# Antibody substitutions against a Pseudomonas phage tail protein

The target is a phage tail protein from Pseudomonas (residues unprefixed): METFNGKPLPSELRRLARKSIGDCASVMVLAAEALENGTAPEFKGRPLVGALQSLSTRNMGDAKAAMQVAAGSLSGELKVPSAKAQ

The starting antibody Fv (heavy chain H:, light chain L:, each numbered sequentially): VH: QVQLVQSGAEVKKPGASVKVSCRASGYASLELPVSWVRQAPGQGLEWMGWILPVAGFADYSQKLQGRVTMTTDTSTNTVYMELRTLQSDDTAVYYCARPLDNDDDYDSGDGFGVWGQGTTVTVSS VL: DVVMTQSPLSLPVTLGQPASISCRSSQSLEKAGGVYALNWFQQGPGQSPRRLIYKASNRASGVPDRFSGSGSGTDFTLKISRVEAEDVGVYYCMQDIQAPITFGGGTKVEIK

Every structure and binding effect described here is predicted by computation rather than measured.

1. F to E at position H:57, in CDR-H2, is expected to reduce affinity. H:F57 lies against R14, R18 and V29, whereas the variant cannot be placed reliably. A carboxylate might seem suited to arginines, but the ring probably serves their aliphatic stems and the valine better. The starting design remains the parent sequence.

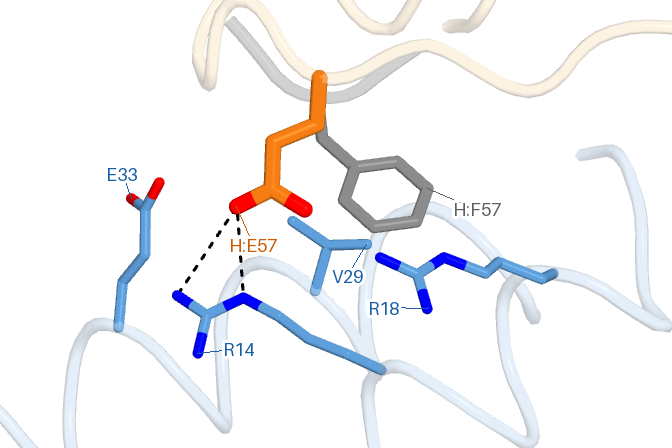
F to E at position H:57 with R14, R18, V29 and E33; close-ups show the old side chain in gray, the new one in orange and target residues in blue. In every panel, a dashed line is a polar contact in that particular model; a bond that most other predictions lack is treated as absent in the text.

2. With P to E at position H:99, in CDR-H3, computed binding goes up. The proline has no consistent target contact. The glutamate forms a salt bridge with K44, which may outweigh its closeness to the like-charged D23, and L:A32 gains a backbone hydrogen bond with R58. This variant becomes the parent sequence.

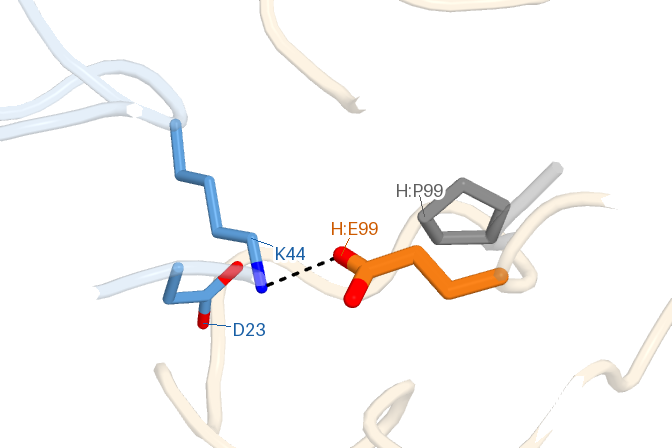
P to E at position H:99, beside D23 and K44.

3. A to S at position L:32, in CDR-L1, leaves predicted affinity about the same. The alanine touches R58 and N59 and makes the backbone bond with R58, while serine keeps only the packing against R58. Those lost contacts appear to matter little. The alanine stays.

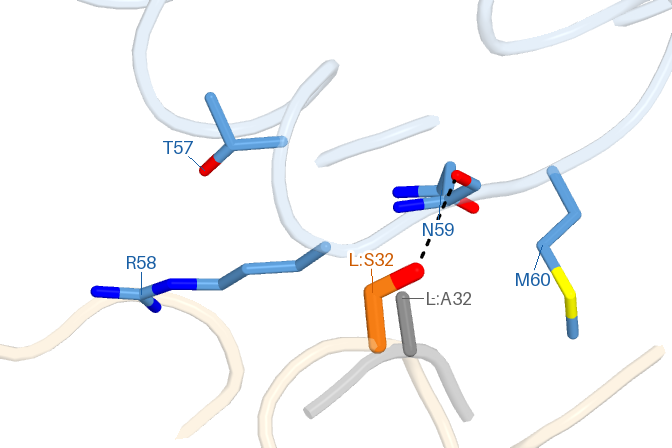
A to S at position L:32, with T57, R58, N59 and M60.

4. Y to E at position H:106, in CDR-H3, ranks worse. The tyrosine nestles among F43, K44, R46, A51, S54 and L55, between a target loop and a helix. Glutamate yields no dependable model, and presumably cannot replace the ring's broad nonpolar surface despite the basic residues nearby. The parent sequence is unchanged.

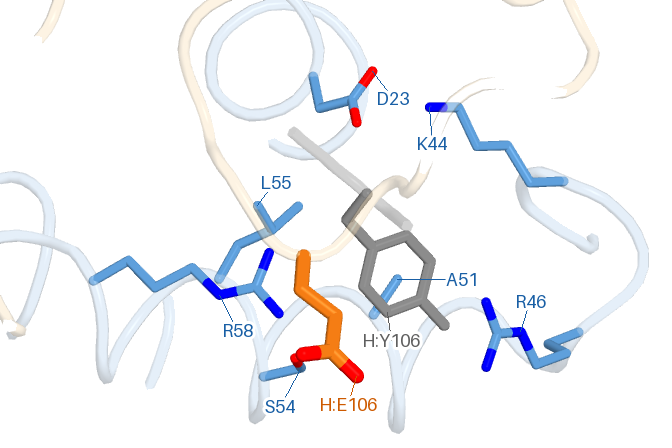
Y to E at position H:106, overlaid on the earlier design's pose, with K44, R46, A51, S54 and L55 among the residues shown.

5. After L to F at position H:52, in CDR-H2, the antibody is predicted to bind far more weakly. Leucine fits against S26 and V29 on a target helix. The variant's placement is uncertain, but a larger, rigid ring may simply lack room here. The leucine is retained.

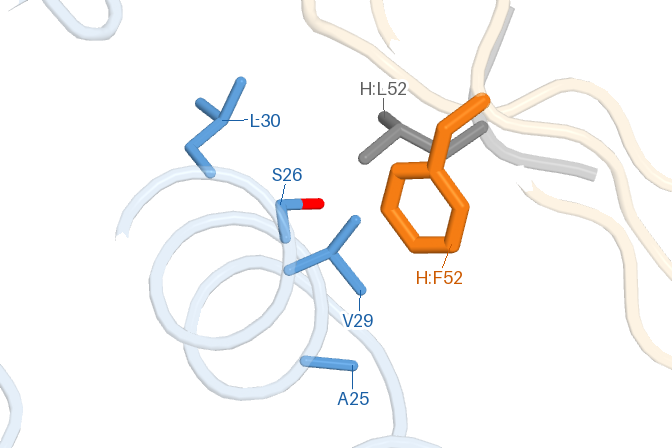
L to F at position H:52, facing A25, S26, V29 and L30.

6. D to N at position H:107, in CDR-H3, makes no appreciable difference to computed binding. Asparagine keeps the backbone-mediated hydrogen bond to D23, removes the like-charge pairing with it, and adds contact with L55 and R58. However, the H:E99 salt bridge and the L:A32 backbone bond disappear, so gains and losses may cancel. The substitution is not adopted.

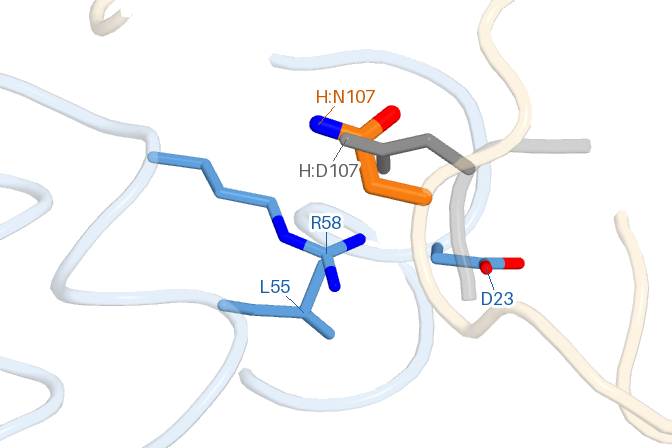
D to N at position H:107, near D23, L55 and R58.

7. D to W at position H:107 is computed to be unfavorable. Tryptophan only grazes D23, L55 and R58, and loses the hydrogen bond to D23 that aspartate and asparagine share. The H:E99 and L:A32 bonds vanish too, but asparagine tolerates that, so bulk and the missing D23 bond are likelier causes. The aspartate stays.

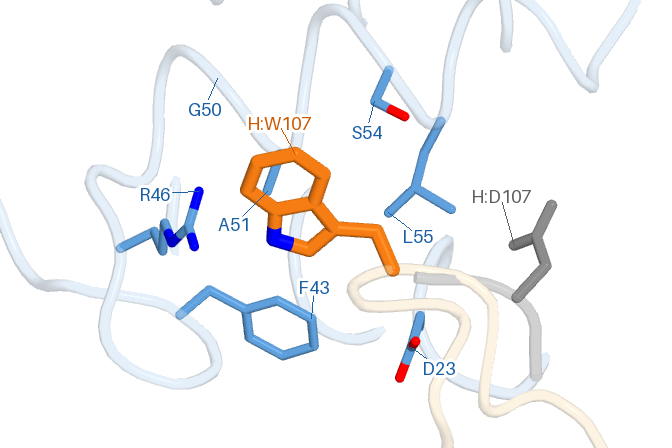
D to W at position H:107, with the old binder overlaid on the new pose and D23, F43, R46 and L55 among the residues shown.

8. Computed binding goes down sharply with W to S at position H:50, in CDR-H2. Tryptophan rests against A25, and with serine no trustworthy pose emerges. So small a side chain probably leaves a cavity, and may also deprive neighboring antibody loops of support. The parent sequence keeps its tryptophan.

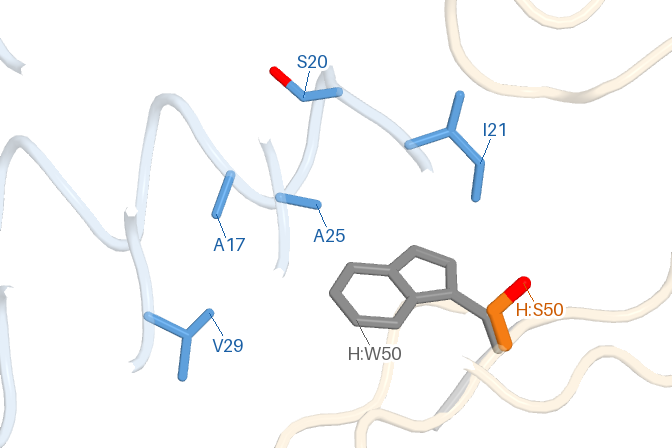
W to S at position H:50, overlaid on the earlier design's pose, with A17, S20, I21, A25 and V29.

9. D to V at position H:59, in CDR-H2, is expected to enhance affinity. Valine gives up the aspartate's salt bridge with R18 but still lies against that arginine. H:W50 gains a hydrogen bond to the S20 backbone and the H:A58 backbone gains one to R18, while the L:A32 backbone bond is lost. Better seating of CDR-H2 may be worth more than the ion pair. This variant is the new parent sequence.

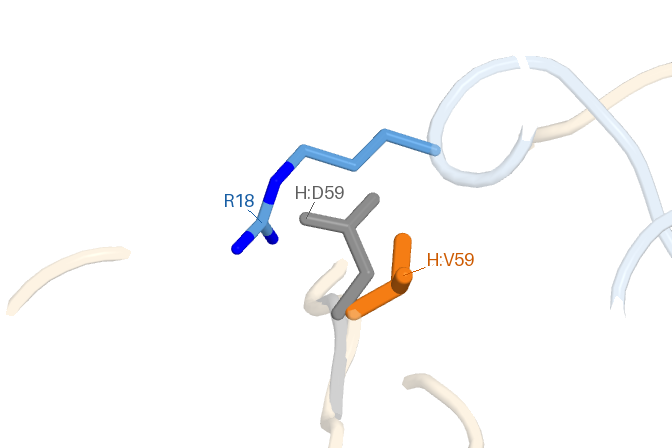
D to V at position H:59, next to R18.

10. The variant with E to R at position H:31, in CDR-H1, is predicted to bind more weakly. H:E31 touches F43 and hydrogen-bonds to the K44 backbone and, through its own backbone, to S26. Arginine instead reaches P41 and the E42 backbone. Although H:L52 and H:F57 pick up contacts, H:W50 loses its S20 bond and L:D96 leaves I21, suggesting that the longer, positive side chain shifts the fit. The glutamate is kept.

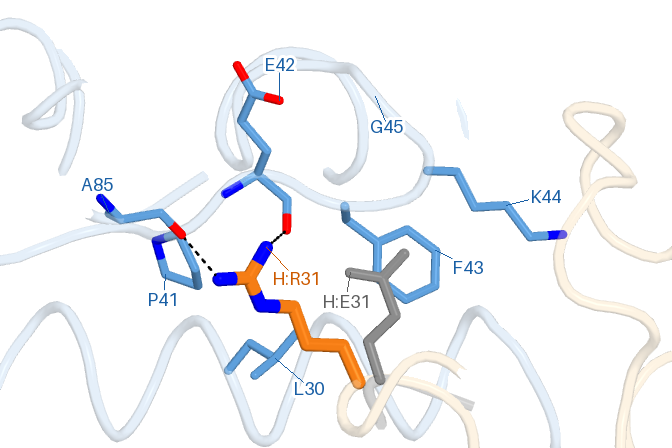
E to R at position H:31, with P41, E42, F43 and K44 among the residues shown.

11. F to L at position H:57 ranks worse. Leucine holds on to V29 but loses R14 and R18, and the return of the L:A32 backbone bond does not compensate. Taken with the glutamate variant, this suggests that the site needs the reach and flat face of a ring, which can also interact with arginine's positive charge. Phenylalanine remains.

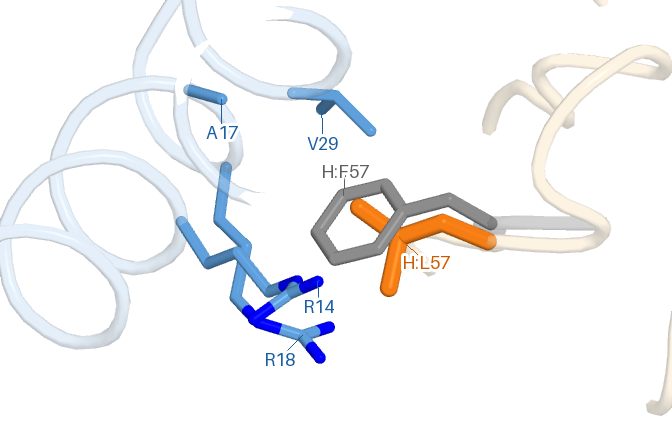
F to L at position H:57, with R14, A17, R18 and V29.

12. Predicted affinity holds roughly steady with K to L at position L:31, in CDR-L1. Both side chains only brush R58 and M60, so the lysine's charge seems dispensable at this edge of the interface. The L:A32 backbone bond reappears without evident benefit. The parent sequence stands.

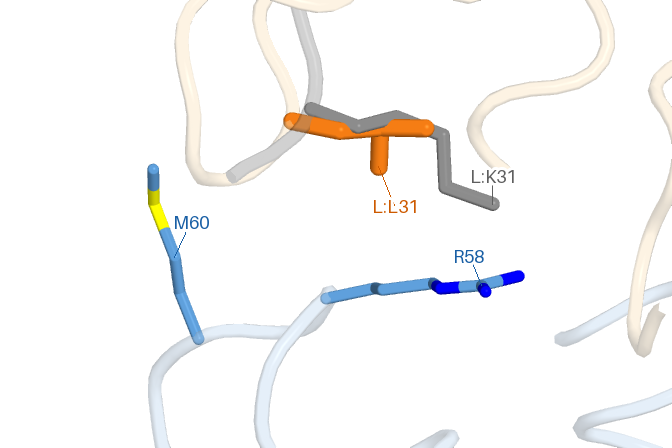
K to L at position L:31, near R58 and M60.

13. K to R at position L:31 is computed to be favorable. Arginine makes only slight contact, with I21 and R58 instead of R58 and M60, which hardly explains the gain. The effect may be indirect: H:D107 adds a backbone-to-backbone hydrogen bond with D23, and H:E99 no longer sits close to that acidic residue. The substitution joins the parent sequence.

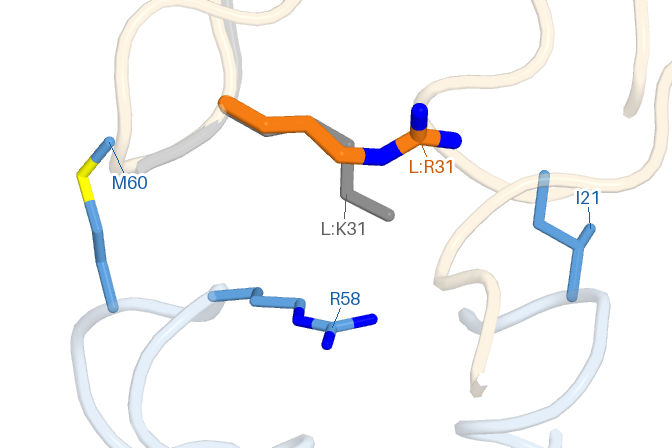
K to R at position L:31, with I21, R58 and M60.

14. With P to E at position H:33, in CDR-H1, computed binding goes down. Glutamate preserves the proline's contact with G22 and adds hydrogen bonds to the G22 backbone and S26. Elsewhere, H:E99 pairs with K44 but nears D23 again, H:E31 loses its bond to S26, H:N102 its bond to K44, and H:D105 its salt bridge with R58. The new bonds apparently fail to repay these losses and the cost of burying a charge. Proline is retained.

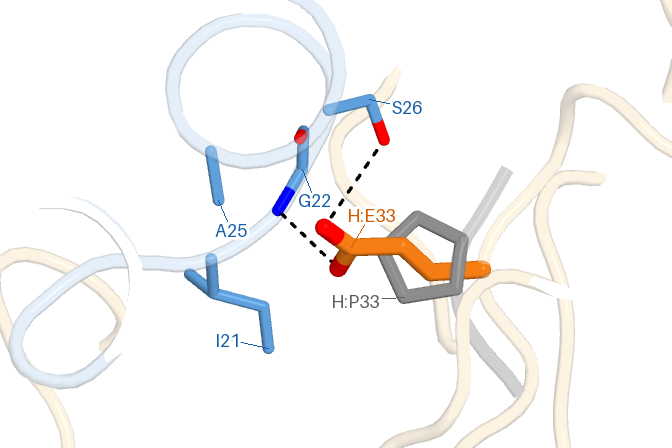
P to E at position H:33, facing I21, G22, A25 and S26.

15. G to E at position L:33, in CDR-L1, is expected to reduce affinity. Neither residue contacts the target consistently, so the cause is unclear, though the loop may depend on glycine's flexibility. H:N102 loses its K44 bond and H:D110 leaves I21, while H:L32 gains F43 and H:E99 again lies near both K44 and D23. The glycine stays.

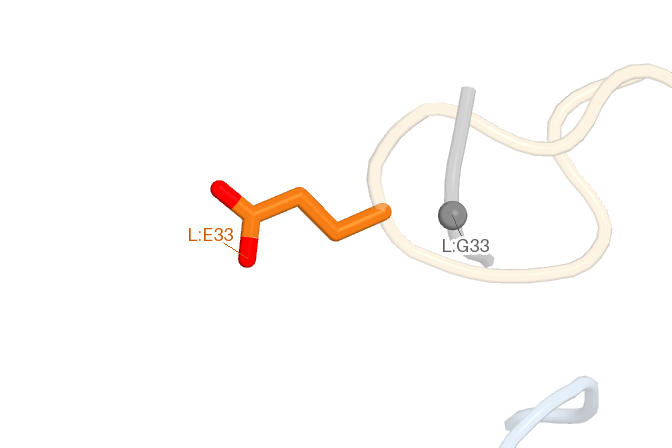
G to E at position L:33, with no target residue close enough to draw.

16. D to N at position H:103, in CDR-H3, ranks about level with the parent sequence. Both residues hydrogen-bond to R46 through the backbone, which probably explains why the side-chain charge matters little. The substitution is not carried forward.

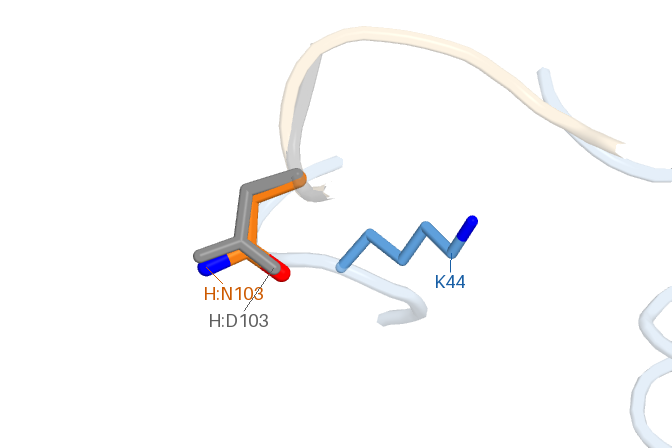
D to N at position H:103, near K44.

The best design is variant 13, combining H:E99, H:V59 and L:R31. It ranks far better than the start, and its interface is modelled with moderate confidence.

Its sequence: VH: QVQLVQSGAEVKKPGASVKVSCRASGYASLELPVSWVRQAPGQGLEWMGWILPVAGFAVYSQKLQGRVTMTTDTSTNTVYMELRTLQSDDTAVYYCARELDNDDDYDSGDGFGVWGQGTTVTVSS VL: DVVMTQSPLSLPVTLGQPASISCRSSQSLERAGGVYALNWFQQGPGQSPRRLIYKASNRASGVPDRFSGSGSGTDFTLKISRVEAEDVGVYYCMQDIQAPITFGGGTKVEIK

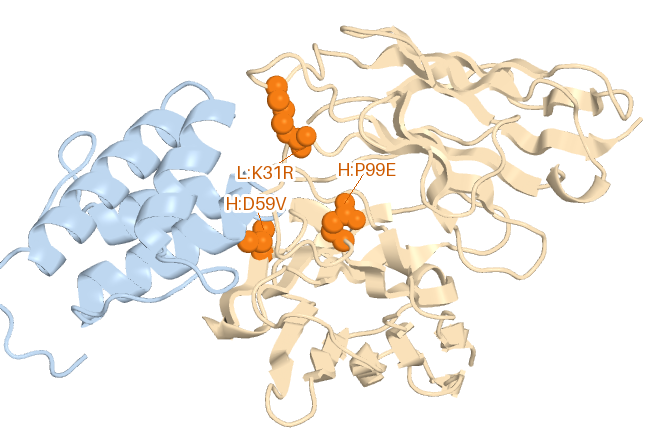
The final complex, with the target in pale blue, the binder in pale orange and side chains that differ from the start as orange spheres.

Against this target, the predictions favor well-fitted nonpolar side chains at the core: a large aromatic at H:50 over A25, leucine at H:52 against S26 and V29, an aromatic ring at H:57 across R14, R18 and V29, and tyrosine at H:106 between the F43 loop and the L55 helix. Beside R18, valine at H:59 is preferred to aspartate.

Around that core, they favor glutamate at H:31 by the K44 backbone, a compact polar residue at H:107 by D23, and arginine at L:31. Glutamate is also favored at H:99, although its salt bridge with K44 does not persist in the final model. Positions L:32 and H:103 tolerate conservative changes.

The predictions disfavor swapping the core rings for smaller or acidic residues, adding bulk at H:52 or H:107, reversing the charge at H:31, and replacing H:P33 or L:G33 with glutamate. The site has many basic residues, but that alone is a poor reason to add negative charge.